# Editing a minibinder against LicT

The target was the Clostridium transcriptional antiterminator LicT.

Target sequence: MIIKQILNNNVVISENDKNEEIVVMGRGLAFGAKKGQVILEDRIQKVFTDEKNCDFSHFTKLLSEIDLVNFEFIENLINYVKSTLGKKLNNSIYITLTDHINTLLERAATNAYVKNTMLWDIKRIYRDEFKIARDVVCRINERLGSNFDDNEAASITMHIVNAELETNMKTAVDITKTMTDILNIVKYHFKIIYDEECLSYYRFVTHLLFFTQRVFNSKTYTDDKETDLFDMVKEKYSEMYKCTLKIKEFLYDEYNYDLEDEECLYLTIHIAKVVRESKSL

Starting binder sequence: GEIERELRKADYRAMFELSDGGVDYDKVFKKVRKAKNKKELEKVAEEILSKRDNPELKEEFAALLEFREEGGDVQEFMSKILDFLIKL

This is the structural model for those sequences.
Amino acid sequence: MIIKQILNNNVVISENDKNEEIVVMGRGLAFGAKKGQVILEDRIQKVFTDEKNCDFSHFTKLLSEIDLVNFEFIENLINYVKSTLGKKLNNSIYITLTDHINTLLERAATNAYVKNTMLWDIKRIYRDEFKIARDVVCRINERLGSNFDDNEAASITMHIVNAELETNMKTAVDITKTMTDILNIVKYHFKIIYDEECLSYYRFVTHLLFFTQRVFNSKTYTDDKETDLFDMVKEKYSEMYKCTLKIKEFLYDEYNYDLEDEECLYLTIHIAKVVRESKSL
Amino acid sequence: GEIERELRKADYRAMFELSDGGVDYDKVFKKVRKAKNKKELEKVAEEILSKRDNPELKEEFAALLEFREEGGDVQEFMSKILDFLIKL
């Protein structure tokens, strides 16, 4: 790797073997170096590539200005998230969450606490991620003497979710809103309170996550045949199927997505399972 | 992206199985319908219940087999099987 541009003593712009622009970071990486010299590989701490759905040019400016000690703290937080969650995270998390947490370091000095209008939805939909995000907030507060709360945990959760979905933040928020709308259609149709500790609720939310990703990726499943199972489900669980038809209408009206029979079948099965384990209002 | 293209043909059923703990309801329902004797039904039960350590589910499935062996209606049996699958 050859230095194309020096941003500071710790950060340089280079190219990988595919001639793609990369940012290379390490303690003293560029000390005494000049454009056109080979990077000393033993000083490399992190390499960043332009990730889909990220503002890479903004991130390179951030790295040129960031205190290396703060960067190392943030990197440890991200590694904690990755190791504790146990889910695959797109490498974009190192870009998006570094930028976000660095902003928190600045906002702590001014007591600029931001409210997340989706706090309750995020907390209930992404329970595992939210728990980890609370731990991250706790560690930030300990380091800074700040008092960030669950609103910030919700914001960090959305960065984690964005990396799980390998998408942009707007799409991740839209997916979350759509999942919330579907959960509400079911809730109001049956007049229930979900048991959020129940396995059927976890499975329903997991199914909805995969399901709404299909809606926003614009691919429909078109080759299935109607089955004897579906006929029995429609008759036996007719109220759950009626609720599925409300969701079908909602998705068609809002996203021009036409649910197929097999999608309706398995959505109805999930609704039947979660409603059975939920409390009546 | 690229994973989406590779999964298109069967991707919805794979997605459902991941979200529901690996049980293919349609496949199980078909196996139960096609079963010719008690041994075939017990094999289906073993396939479903081996992943779950729940004596109550085993007892419930055994009761369904008894209903069918005692001459219970086939349509009613399949309805009871669907109720059982919903509990998984």

All structures and binding effects were computed predictions, not measurements.

## Design 1: F16I and D26Q

Following the binder edits F to I at position 16 and D to Q at position 26, predicted binding was enhanced. In helix 2, F16 had rested against target H207, Y266 and H270, whereas the smaller I16 kept only Y266. In helix 3, D26 had hardly reached the target, but Q26 lay against its E226, L229 and L265 and hydrogen-bonded to E262.

A longer, neutral side chain plausibly suited those acidic neighbours, although the paired edits and a shift in pose left the cause open. This became the working design.

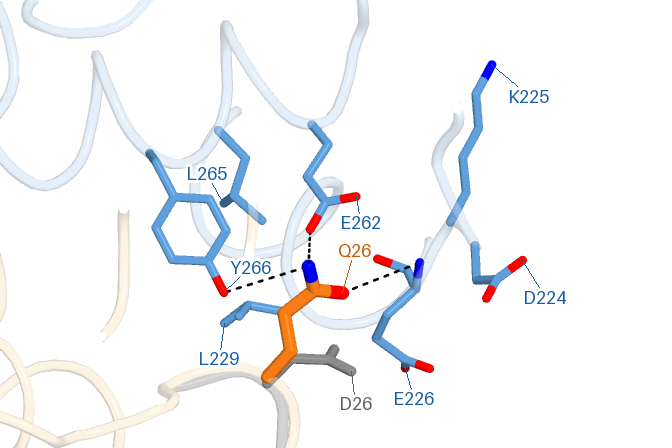
D to Q at position 26 (old side chain gray, new orange), with target residues including E226, L229, E262 and L265 in blue. These views use one predicted model apiece and draw its polar contacts as dashes; a bond that most other predictions lack is treated as absent in the text.

## Design 2: F29W

F to W at position 29 was a probable improvement in predicted binding. Both rings, projecting from helix 3, covered target L229 and M232, but W29 also reached E226 and hydrogen-bonded to D228. Tryptophan offers a broad face and an NH donor, which likely suited this hydrophobic patch with an acidic rim. The edit was carried forward.

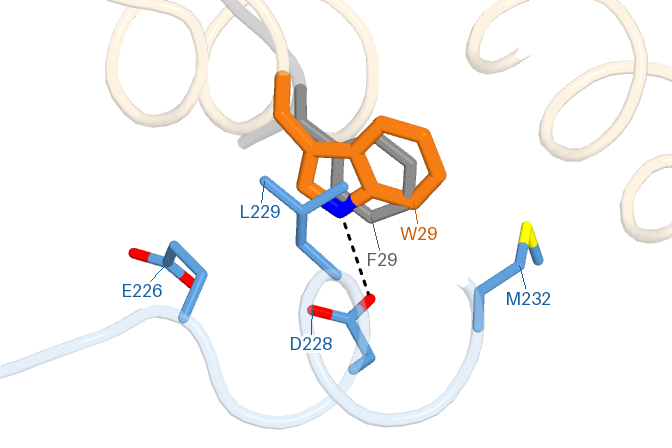
F to W at position 29, with target E226, D228, L229 and M232.

## Design 3: Y12M, M15L and D20Y

When Y to M at position 12, M to L at position 15 and D to Y at position 20 were introduced, the modelled complex was weaker. All three lay in helix 2. Y12 had nestled among target R214, Y221, E262 and E263, while M12 only grazed Y221. L15 added contact with target H207, and Y20 added hydrogen bonds to H207 and the Y266 backbone.

Those gains apparently did not repay losing the ring at position 12 and the salt bridge from binder R13 to target E262. The edits were dropped.

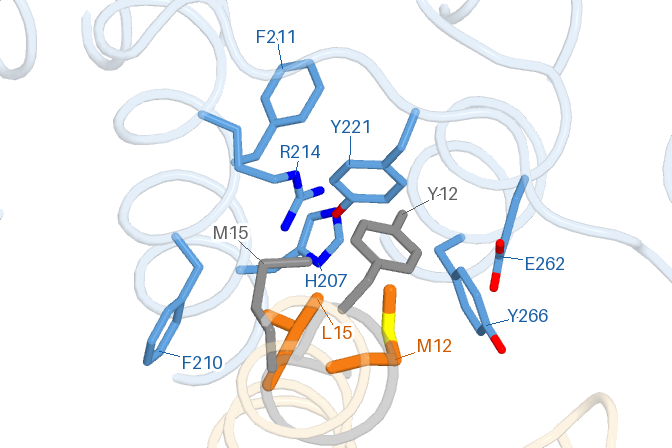
Y to M at position 12 and M to L at position 15, with target H207, F210, R214 and Y221.

## Design 4: I16N and M78L

Predicted affinity after I to N at position 16 and M to L at position 78 stood far below that of the working design. N16 still touched target Y266 and gained a hydrogen bond to H207, while binder S19 lost its own bond to that histidine. In helix 6, L78 met target M232 more fully than M78 had.

Shielding a polar amide from water among aromatic rings may have been costly, though neither edit was tested alone. Neither was kept.

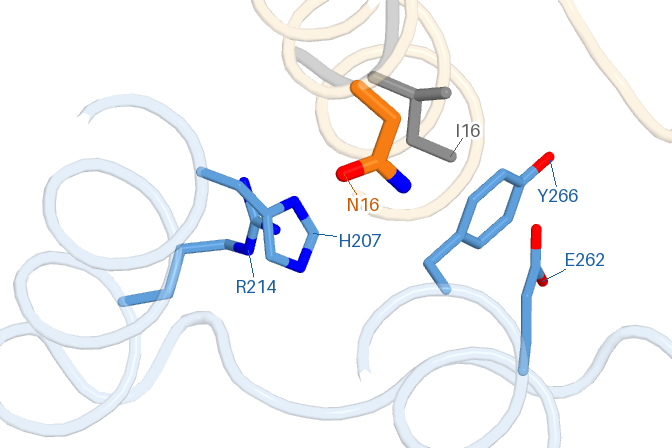
I to N at position 16, with target H207, R214, E262 and Y266.

## Design 5: D24N and R52I

Following D to N at position 24 and R to I at position 52, computed binding was reduced. Both sat in loops. D24 had hydrogen-bonded to target Y266, which N24 merely brushed, perhaps because an amide is a weaker acceptor than a carboxylate. I52 removed a positive charge near target R203 but found no lasting contact. The working design was unchanged.

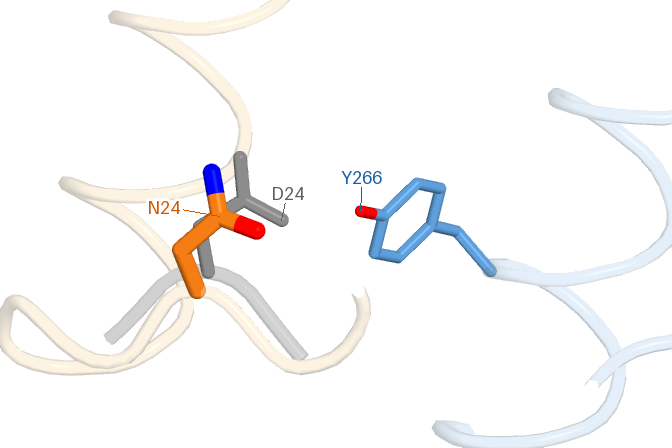
D to N at position 24, with target Y266.

## Design 6: K9R, D11L and R33V

K to R at position 9, D to L at position 11 and R to V at position 33 amounted to a probable severe impairment in predicted binding. K9 in helix 1 and R33 in helix 3 had formed salt bridges with target D224 and D228 respectively, while loop residue D11 had skimmed target R214.

The edited binder could not be placed reliably, so its contacts offered no explanation. One possible cost was that valine cannot form a salt bridge. The edits were discarded.

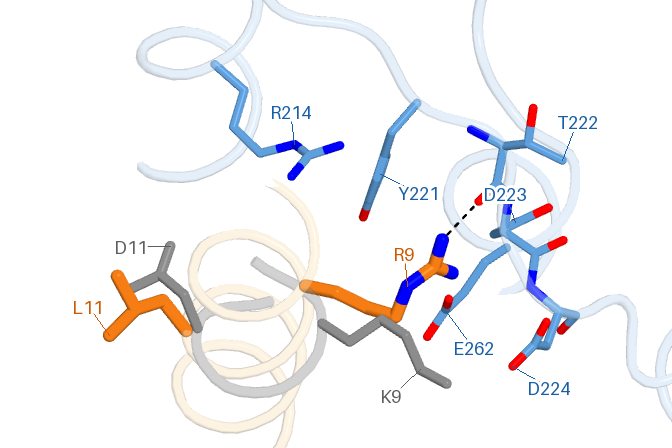
K to R at position 9 and D to L at position 11, with target R214, Y221 and D224.

## Design 7: K9L and L82M

When K to L at position 9 and L to M at position 82 were introduced, the predicted complex was much weaker. L9 gave up the salt bridge to target D224 and scarcely reached R214. In helix 6, M82 retained target V233, K236 and Y237 but exchanged M232 for I269.

The missing charge, the more flexible methionine, or both could have been responsible. Neither edit was retained.

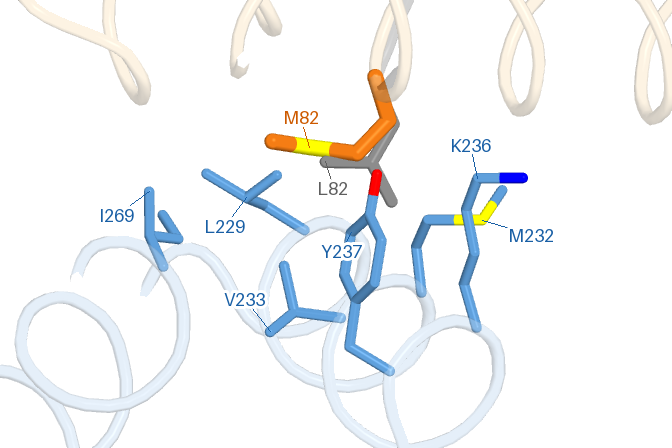
L to M at position 82, with target M232, V233, Y237 and I269.

## Design 8: Q26E, W29F and R52Y

Expected affinity after Q to E at position 26, W to F at position 29 and R to Y at position 52 stood below that of the working design. E26 hydrogen-bonded to target T227 instead of E262 and the E226 backbone. F29 kept the hydrophobic contacts but lost the hydrogen bond to target D228, and Y52 had no stable partner.

Restoring an acid near target glutamates and undoing the favorable tryptophan edit were both plausible costs. The edits were set aside.

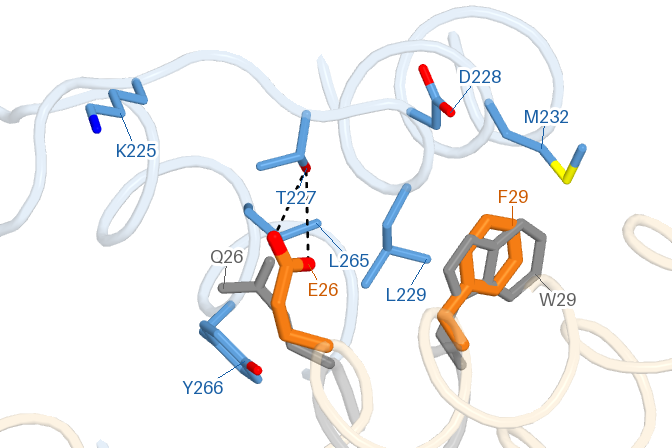
Q to E at position 26 and W to F at position 29, with target T227, D228, L229 and M232.

## Design 9: G1S, S19I and R33K

Following G to S at position 1, S to I at position 19 and R to K at position 33, predicted binding was enhanced. In helix 2, I19 lost serine's hydrogen bond to target H207 but stayed against T206 and H207, and added R203 through packing and a backbone hydrogen bond. Binder Y12 now hydrogen-bonded to target H207. The terminal S1 just reached target K88, and K33 preserved the salt bridge to target D228.

The larger nonpolar surface at position 19 may have helped, but its share was not isolated. All three edits entered the working design.

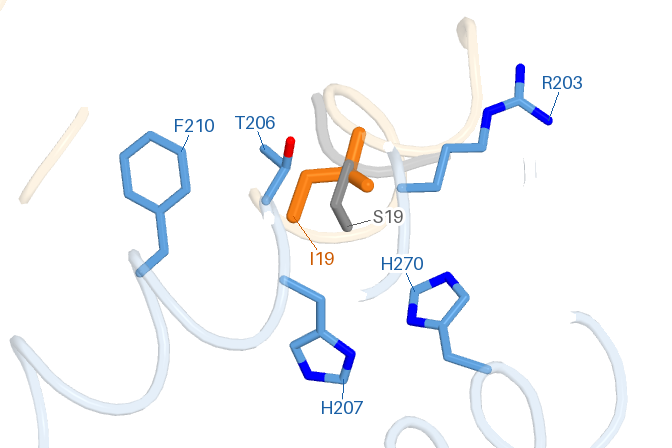
S to I at position 19, with target R203, T206 and H207.

## Design 10: I3L, E4G and I16M

I to L at position 3, E to G at position 4 and I to M at position 16 were a probable wash for predicted binding. In helix 1, position 3 stayed off the interface, and G4 lost only a glancing contact with target K88. M16 kept target H207 and Y266 while releasing H270, suggesting that another nonpolar chain could serve here. The working design stayed as it was.

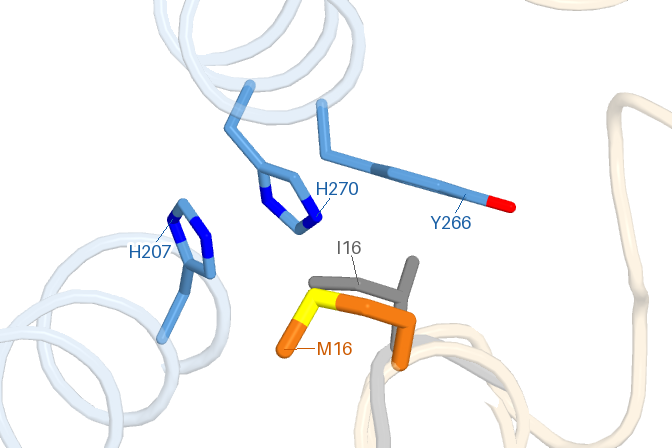
I to M at position 16, with target H207, Y266 and H270.

## Design 11: D83E

When D to E at position 83 was introduced, the computed complex was far weaker. From helix 6, D83 had both formed a salt bridge with target K236 and hydrogen-bonded to Y237. E83 kept the bridge but lost that bond, and binder S79 lost its backbone hydrogen bond to target K236.

With charge unchanged, the extra methylene probably disrupted a closely spaced polar network. D83 was retained.

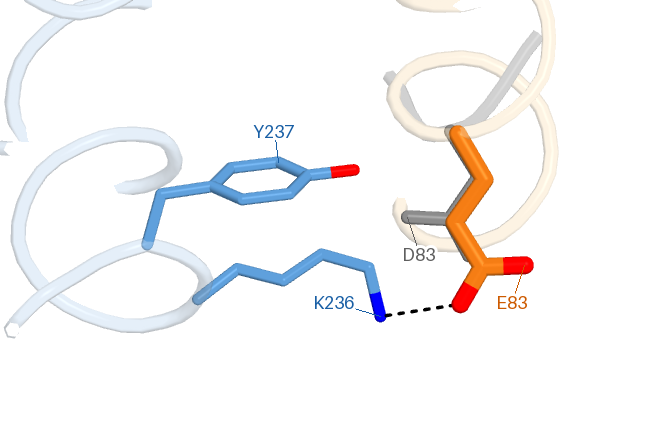
D to E at position 83, with target K236 and Y237.

## Design 12: I16M, D20N and K80R

Modelled affinity after I to M at position 16, D to N at position 20 and K to R at position 80 stood below that of the working design. M16 traded target H270 for F210. N20 still hydrogen-bonded to target H270 but no longer sat snugly against it. In helix 6, R80 lost a marginal contact with target K236.

Because M16 had been tolerated in design 10, losing the acid at position 20 was a reasonable but unproven suspect. The edits were dropped.

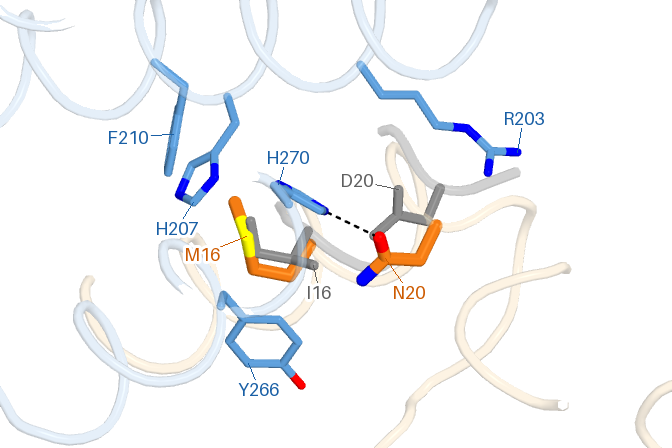
I to M at position 16 and D to N at position 20, with target H207, F210, Y266 and H270.

## Design 13: E2L, I3L and E6N

Following E to L at position 2, I to L at position 3 and E to N at position 6, predicted binding was essentially unaltered. None of these helix 1 positions engaged the target steadily before or after. Elsewhere, contacts gained at target Y266 may have balanced those lost at H270 and K273. The edits were not adopted.

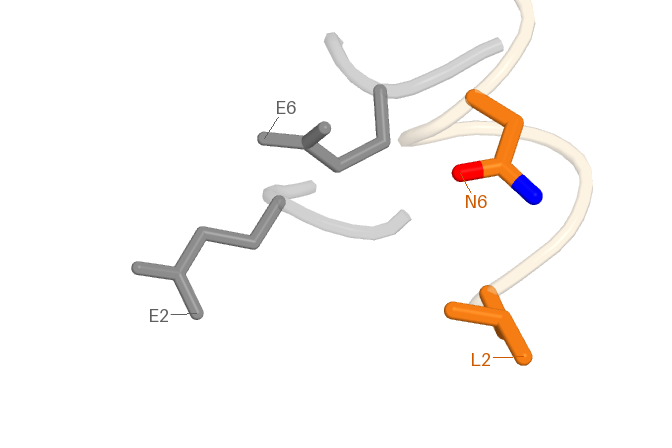
E to N at position 6 and E to L at position 2, with no target residue near enough to draw.

## Design 14: R13W

R to W at position 13 was a probable major impairment in predicted binding. R13, in helix 2, had formed a salt bridge with target E262. W13 instead spread over target Y221, E262, E263 and Y266, while binder Y12 lost its hold on E263 and Y266.

The bulky ring removed a charge pair and apparently crowded its neighbour, so touching more residues did not help. R13 was retained.

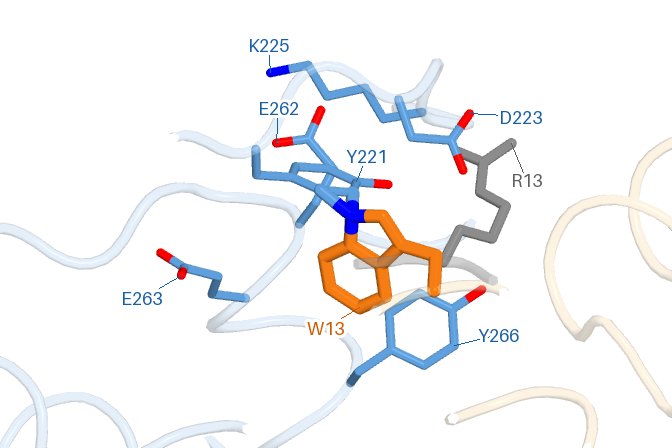
R to W at position 13, with target Y221, E262, E263 and Y266.

## The resulting binder

Design 9 was the best overall, with predicted binding far better than at the start. It carried the edits from designs 1, 2 and 9, giving S1, I16, I19, Q26, W29 and K33, and its interface was modelled with confidence.

Final binder sequence: SEIERELRKADYRAMIELIDGGVDYQKVWKKVKKAKNKKELEKVAEEILSKRDNPELKEEFAALLEFREEGGDVQEFMSKILDFLIKL

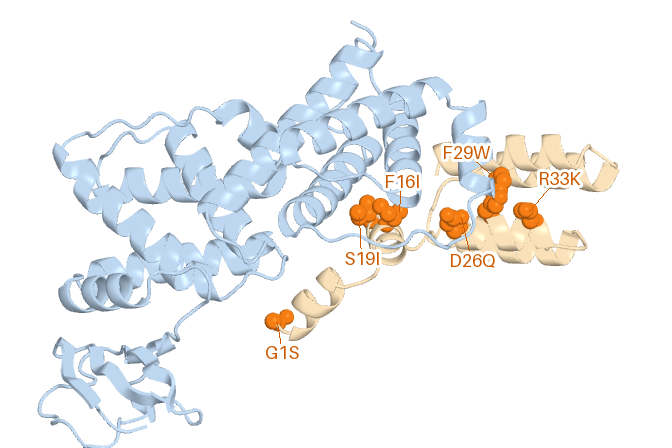
The whole final complex, with the target pale blue, the binder pale orange and side chains differing from the start as orange spheres.

## What LicT wanted from a binder

In binder helix 2, the predictions favored tyrosine at position 12 and nonpolar side chains at 15, 16 and 19, together covering target H207, F210 and Y266. Charged residues flanked them, with binder R13 facing target E262 and binder D20 facing target H270.

In helix 3, they favored tryptophan at 29 over target L229 and M232, a positive charge at 33 for target D228, and glutamine rather than an acid at 26. In helix 6, binder L82 and I86 supplied nonpolar contact around target Y237, and position 83 favored the short reach of aspartate.

The clearest things to avoid, each shown by a single edit, were glutamate at 83 and tryptophan at 13. Combined edits also argued, less directly, against asparagine at 16 and against replacing binder K9, Y12, D20 or D24. Edits near the start of helix 1 offered no predicted gain.